Designing a minibinder against a Porphyromonas histidine phosphatase family protein

How does a small protein grip a surface built mostly from loops, where oily side chains lie among charged ones? Covering the oily groups releases water, but any polar group buried along with them needs a new partner. That is the problem our 93-residue binder faces on this histidine phosphatase family protein from Porphyromonas. All the structures and binding effects here come from computation, and none has been tested by experiment.

The target sequence: MLRVDWTRHTSLKISGDTCYGASDIEVAETFEAEAAEVRKRLSVERYDAVFTSPLSRASKLCEACGFGADAVVEPRVAERNFGDFEHLRWEEIDELARKSPALLDEAGHLLPPNGESVDELLARVADFITELRCSGYRRVLVFCHGGVINSARSLQGLLSREQLFIDVPLYGSTTSLEYAALDERAVKN

The starting binder: MEEEEIVFILAGPLDDDDTERLKQILSVNGKEKIVTVKLANLEGPDYGMIKFNVKIFFKRFIKKYLGKDAEIFISMEFDDDNKRYLRLRILIE

Here is the predicted structure of the unmutated complex.
Amino acid sequence: MLRVDWTRHTSLKISGDTCYGASDIEVAETFEAEAAEVRKRLSVERYDAVFTSPLSRASKLCEACGFGADAVVEPRVAERNFGDFEHLRWEEIDELARKSPALLDEAGHLLPPNGESVDELLARVADFITELRCSGYRRVLVFCHGGVINSARSLQGLLSREQLFIDVPLYGSTTSLEYAALDERAVKN
Amino acid sequence: MEEEEIVFILAGPLDDDDTERLKQILSVNGKEKIVTVKLANLEGPDYGMIKFNVKIFFKRFIKKYLGKDAEIFISMEFDDDNKRYLRLRILIE
């Protein structure tokens, strides 16, 4: 049995009405206090492996929690790339989508030009999880993002794909999910 | 003009009972529906993204199950316990 602790980065220097994903957004001035609370919570755990998104908002938390020397940078847990929508206000994106229904897929998810579809995000998160299930690890820590955590929840049926960006985990929170281990031969077949 | 406050908690996949209840709420004749949506993590920072995706969720639901288009206006409000909720004003055509 594998347990993965998915930890979302801390607060950012950006308004909650602005879209971001692949853009490297600075952490808020409260970073040190928030990171101290996350570190305290995680310090009672032992992990066989630690992974971090390459985006600095996640990797800085990973380092502040004391995992910087041992963590593996894992691009598959980077936040969704919102492409041309990065730095737009969500109200602006809504207006664009109303004028051009082609910016939405059949399930109503955004199709950002030069960005990632929900299916592409889900696929790379699923691929990472499958690799972990074959690893022999029992406890893994991942520093990542709200969209990634909800992708992991959706892959276990805890959210529908339509809900992926509705009930996003809070800054600095940890979501623990459990997985059955996989035989490496089963994955290859 | 009576504003019927209907509380809907959107905290996981809709099962058949949730789907039917939402269809009934949205099927009532009238120009405007007022729906309260509560989420586990609405106290967080992502309110622009959350409002956008809640709007899309309801527009798609209405199109899928009622065959109609909707305009949806969302405001972030506070209940008596100072907890945030989304107030949806839904105009179904």

Each trial makes substitutions in the binder and compares the result with the best design so far, which we call the reference.

Trial 1. We begin with N53A and I56Q in the binder's third helix, where N53 rests against target F165 and I166, and I56 against target G108. The pair is predicted to bind more tightly and becomes the reference. Both new residues keep the same neighbours, while binder N41 trades its hydrogen bonds with target D167 for one to the I166 backbone. Alanine may suit that oily patch better than an amide, though we cannot separate the two substitutions.

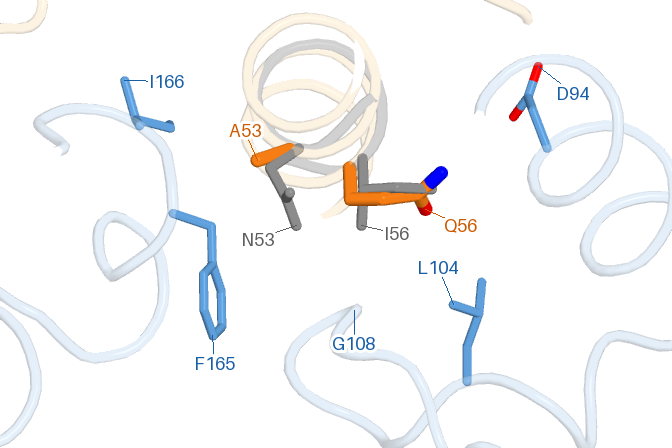
N53A and I56Q near target G108, F165 and I166, with old side chains in gray, new ones in orange and target residues in blue. In every panel, a dashed line is a polar contact in that particular model; the description keeps to bonds found in a majority of the models.

Trial 2. Next come D46R and V54A. D46 forms a salt bridge with target R8, and V54 touches target I166. The calculation disfavors this design. R46 reaches target Y20 and E79 but places its positive charge beside R8, and A54 only grazes I166. Repulsion and lost packing could both contribute.

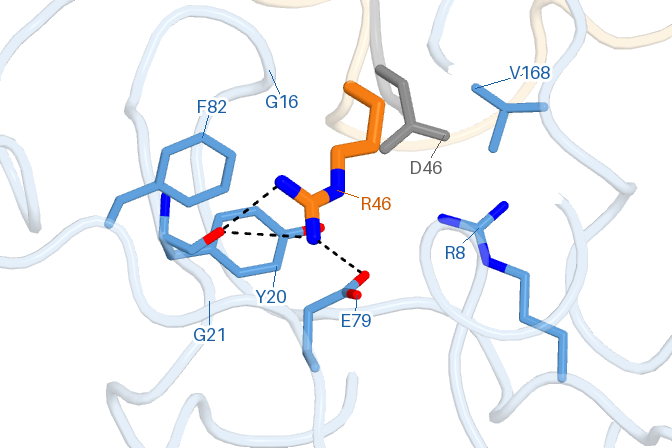
D46R among target R8, Y20 and E79.

Trial 3. Y47V shrinks a ring lying against target G16 and D17, while R60M replaces an arginine that touches target A107 and pairs with E162. Predicted binding is essentially unchanged, so the reference stays. V47 hardly reaches G16, and M60 lies against target A107 and G108. Apparently neither the ring nor that salt bridge is indispensable here.

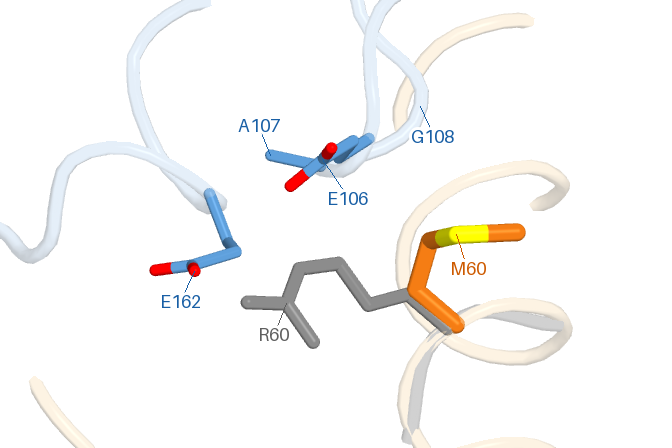
R60M beside target A107, G108 and E162.

Trial 4. Now take N41S and R60W. In its loop, N41 hydrogen-bonds to the backbone of target I166 and V168; R60 again starts against target A107 and E162. This design outperforms in silico, and we carry both substitutions forward. S41 keeps the bond to I166, W60 covers A107 and E162, and binder I50 gains contact with target V168. A broad ring may repay the lost salt bridge, but serine could equally be responsible.

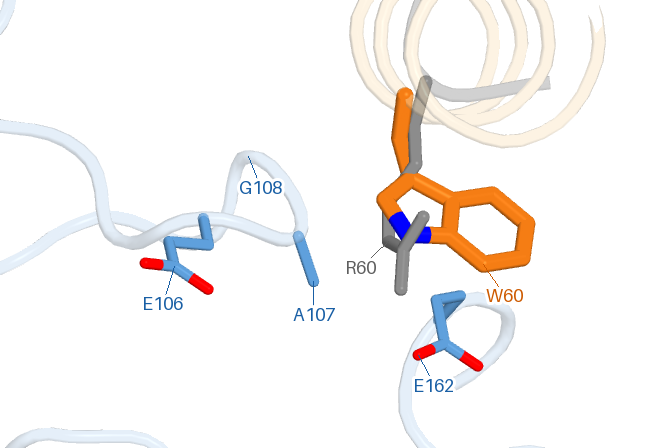
R60W beside target A107 and E162.

Trial 5. I50Q and W60N put amides where I50 meets target I166 and V168, and W60 meets target A107 and E162. The pair is predicted to be harmless, without displacing the reference. Q50 hydrogen-bonds to the I166 backbone, perhaps offsetting lost packing, and N60 retains only A107. So tryptophan does not look essential.

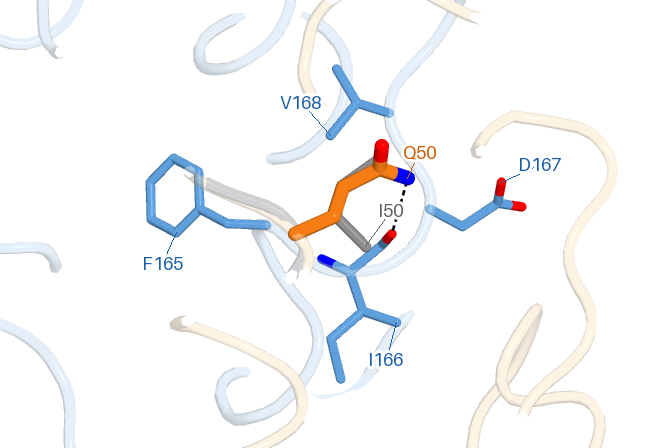
I50Q near target I166 and V168.

Trial 6. Here we try G12N and I50D. G12 bonds through its backbone to target Q163, and I50 still touches target I166 and V168. The calculation finds little difference, and we keep the reference. N12 bonds to the backbone of target S160, Q163 and I166, and D50 to that of D167. Those bonds may only repay the cost of shedding water and losing nonpolar contact.

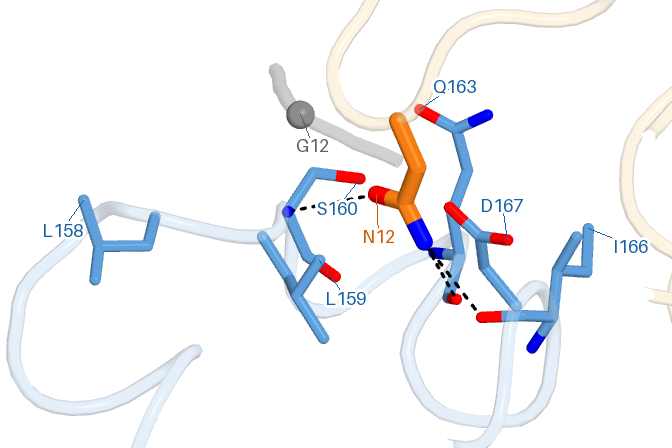
G12N near target L159, S160, Q163 and I166.

Trial 7. M49E is paired with W60N. M49 nestles among target W90, F165 and V168, while W60 covers target A107 and E162. The result is predicted to bind more weakly. E49 still meets W90 and F165 but loses V168, and N60 keeps only A107. Since W60N was tolerated in trial 5, suspicion falls on placing a charge between aromatic rings.

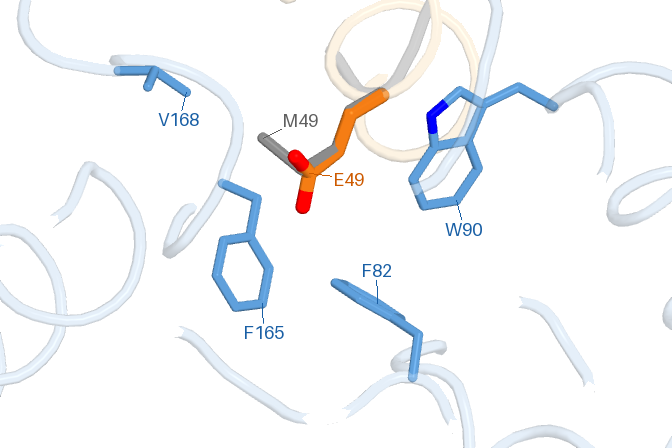
M49E among target W90, F165 and V168.

Trial 8. P13L and P45K replace loop prolines, the first touching target L158 and L159, the second target Y171. Computed binding stays about level, and neither is kept. L13 meets target L159 and S160, while K45 stretches across target L12, I14, G16 and Y171. The added contact may be cancelled by looser loops or by hydrogen bonds lost elsewhere.

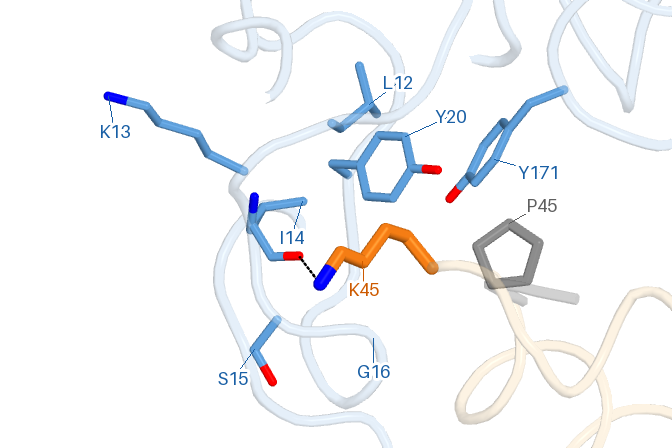
P45K near target L12, I14, G16 and Y171.

Trial 9. Consider S41K with Y47N. S41 bonds to the target I166 backbone and touches D167; Y47 bonds to target S15 and lies along G16 and D17. Together they are predicted to diminish binding. K41 loses the hydrogen bond and approaches positively charged target R153, while N47 makes only glancing contact. Because valine was tolerated at 47, the lysine is the likelier cause, though it is not isolated.

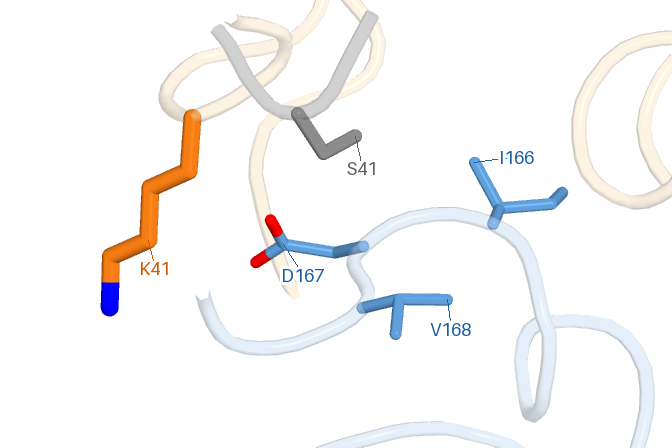
S41K beside target I166, D167 and V168.

Trial 10. G12Y and L14Y bring rings into the binder loop by target Q163, which bonds to the G12 backbone and just brushes L14. The design is about even in silico, and the reference holds. Y12 loses that bond and skims target L158, and Y14 scarcely meets Q163. Neither ring seems to find a surface to cover.

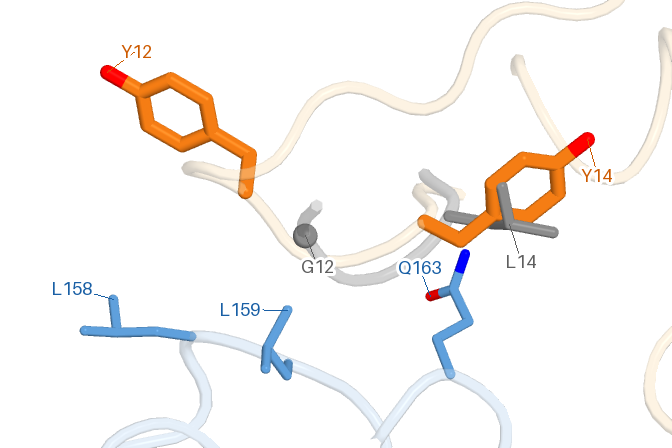
G12Y and L14Y near target L158, L159 and Q163.

Trial 11. We turn to P13K and G44Q. P13 sits against target L158 and L159, and G44 is only just within reach of target L170. The calculation favors the pair, giving us a new reference. K13 makes a backbone-to-backbone hydrogen bond with L158, and Q44 lies along target L170 and Y171, bonding to the latter's backbone. Binder I9 and L14 also gain backbone bonds to target Q163 and S160. Removing proline frees a backbone NH, but leucine did that too without a predicted gain, so Q44 may matter as much.

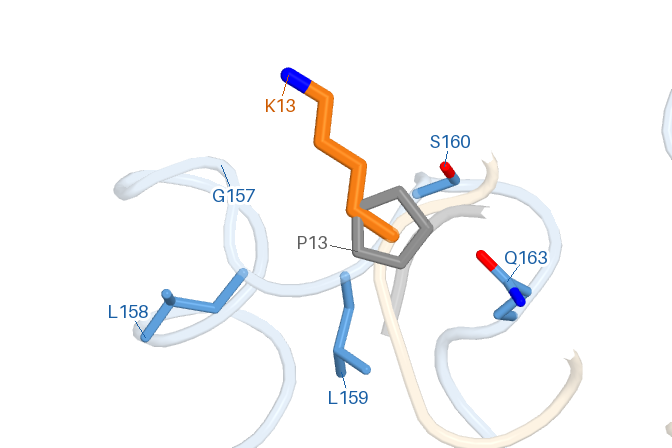
P13K beside target L158, L159 and S160.

Trial 12. I9V accompanies D46R. I9, in the binder's first helix, bonds through its backbone to target Q163, and D46 pairs with target R8. This design underperforms in silico. V9 has no lasting target contact, and R46 again crowds R8 despite reaching target Y20 and E79. Seeing this with a different companion substitution strengthens the case for charge repulsion.

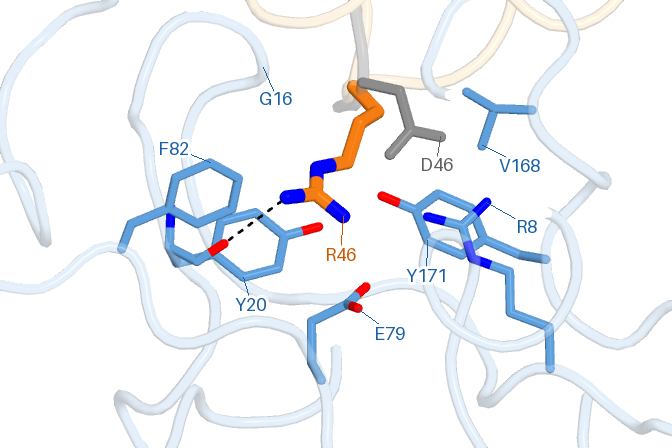
D46R among target R8, Y20 and E79.

Trial 13. D46H alters the partner of target R8, and F52N replaces a ring lying against target W90, D94 and L110. The design is predicted to bind far more weakly. H46 touches target V168 but forms no salt bridge, and N52 offers only a hydrogen bond to D94. Losing a charge pair and a nonpolar anchor together probably explains the size of the drop.

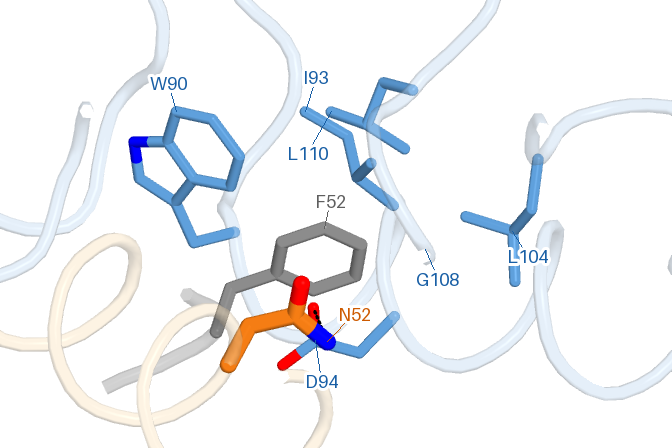
F52N near target W90, D94 and L110.

Trial 14. Now we try L14E and F52L. The L14 backbone bonds to target S160 and Q163, and F52 again starts against target W90, D94 and L110. The pair is predicted to be harmful. E14 loses steady contact, and binder G12 loses its bond to Q163. L52 keeps all the ring's neighbours, so either a disturbed loop or a poorer fit from leucine could be responsible.

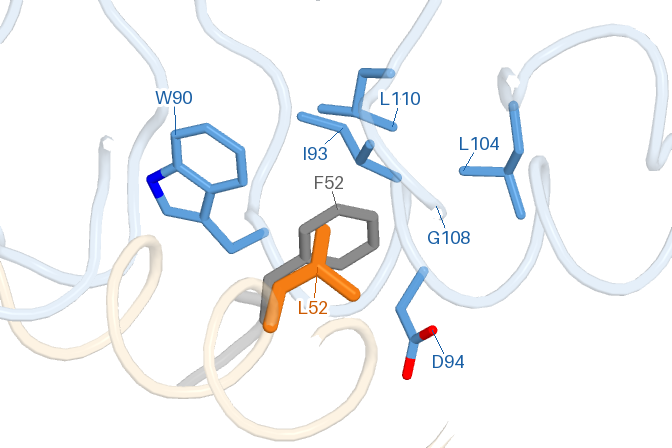
F52L near target W90, D94 and L110.

Trial 15. K13R and K51N change lysines: K13 bonds backbone to backbone with target L158, and K51 forms a salt bridge with target E91. The predicted effect is negligible, and the reference is retained. R13 keeps the backbone bond and adds contact with target G157 and L159, while N51 makes no stable contact. The salt bridge may be worth little, or the changes may cancel.

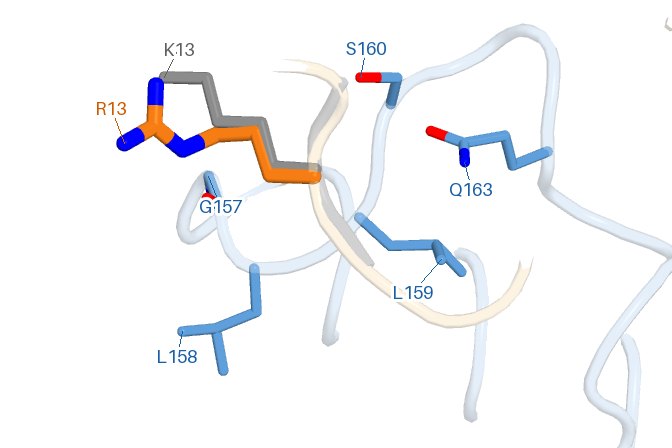
K13R beside target G157, L158 and L159.

Trial 16. Y47W enlarges a ring that bonds to target S15 and the G16 backbone, and F52A trims the ring against target W90, D94 and L110. The calculation strongly disfavors this design. W47 still covers target G16 and D17 but loses the hydrogen bonds, and A52 reaches only W90. Since position 47 has tolerated losing its ring, the gap at 52 is the likelier cause.

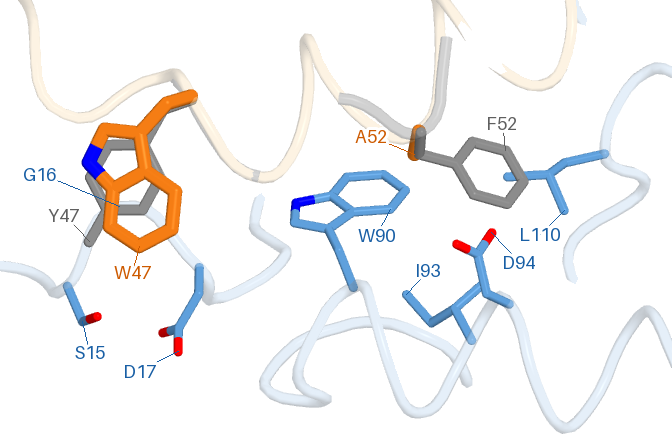
F52A and Y47W near target S15, G16, D17, W90, D94 and L110.

The best design is therefore the one from trial 11, carrying P13K, N41S, G44Q, N53A, I56Q and R60W. It is predicted to bind far more tightly than the starting binder, and its interface is modelled with confidence.

The final binder: MEEEEIVFILAGKLDDDDTERLKQILSVNGKEKIVTVKLASLEQPDYGMIKFAVKQFFKWFIKKYLGKDAEIFISMEFDDDNKRYLRLRILIE

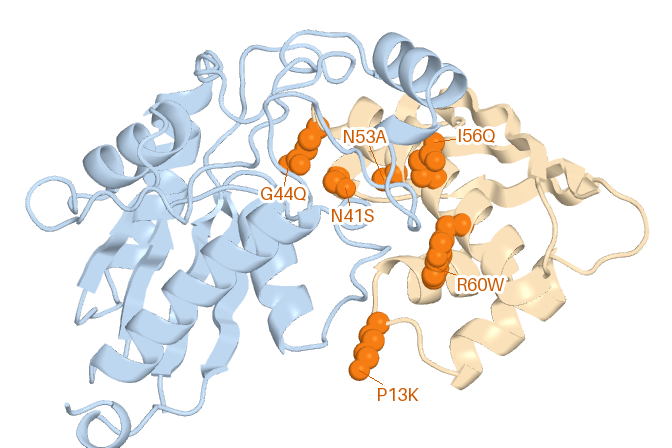
The final complex, with the target in pale blue, the binder in pale orange and side chains that differ from the start as orange spheres.

So what does this target want? With the caution that every substitution came in a pair, the predictions favor a third helix that presents an acid at 46 to target R8, a nonpolar side chain at 49 to target W90 and F165, and phenylalanine at 52 to target W90 and L110. Alanine at 53 and valine at 54 fit against target F165 and I166. Around this core, the favored design has backbone hydrogen bonds from binder residues 9 to 14 to target L158, S160 and Q163, a small polar residue at 41, and glutamine at 44 along target L170 and Y171. Binder positions 12, 50, 51 and 60 appear more forgiving. The predictions argue against positive charge at 46 or 41, negative charge at 49 or perhaps 14, and above all a small or polar replacement for the ring at 52.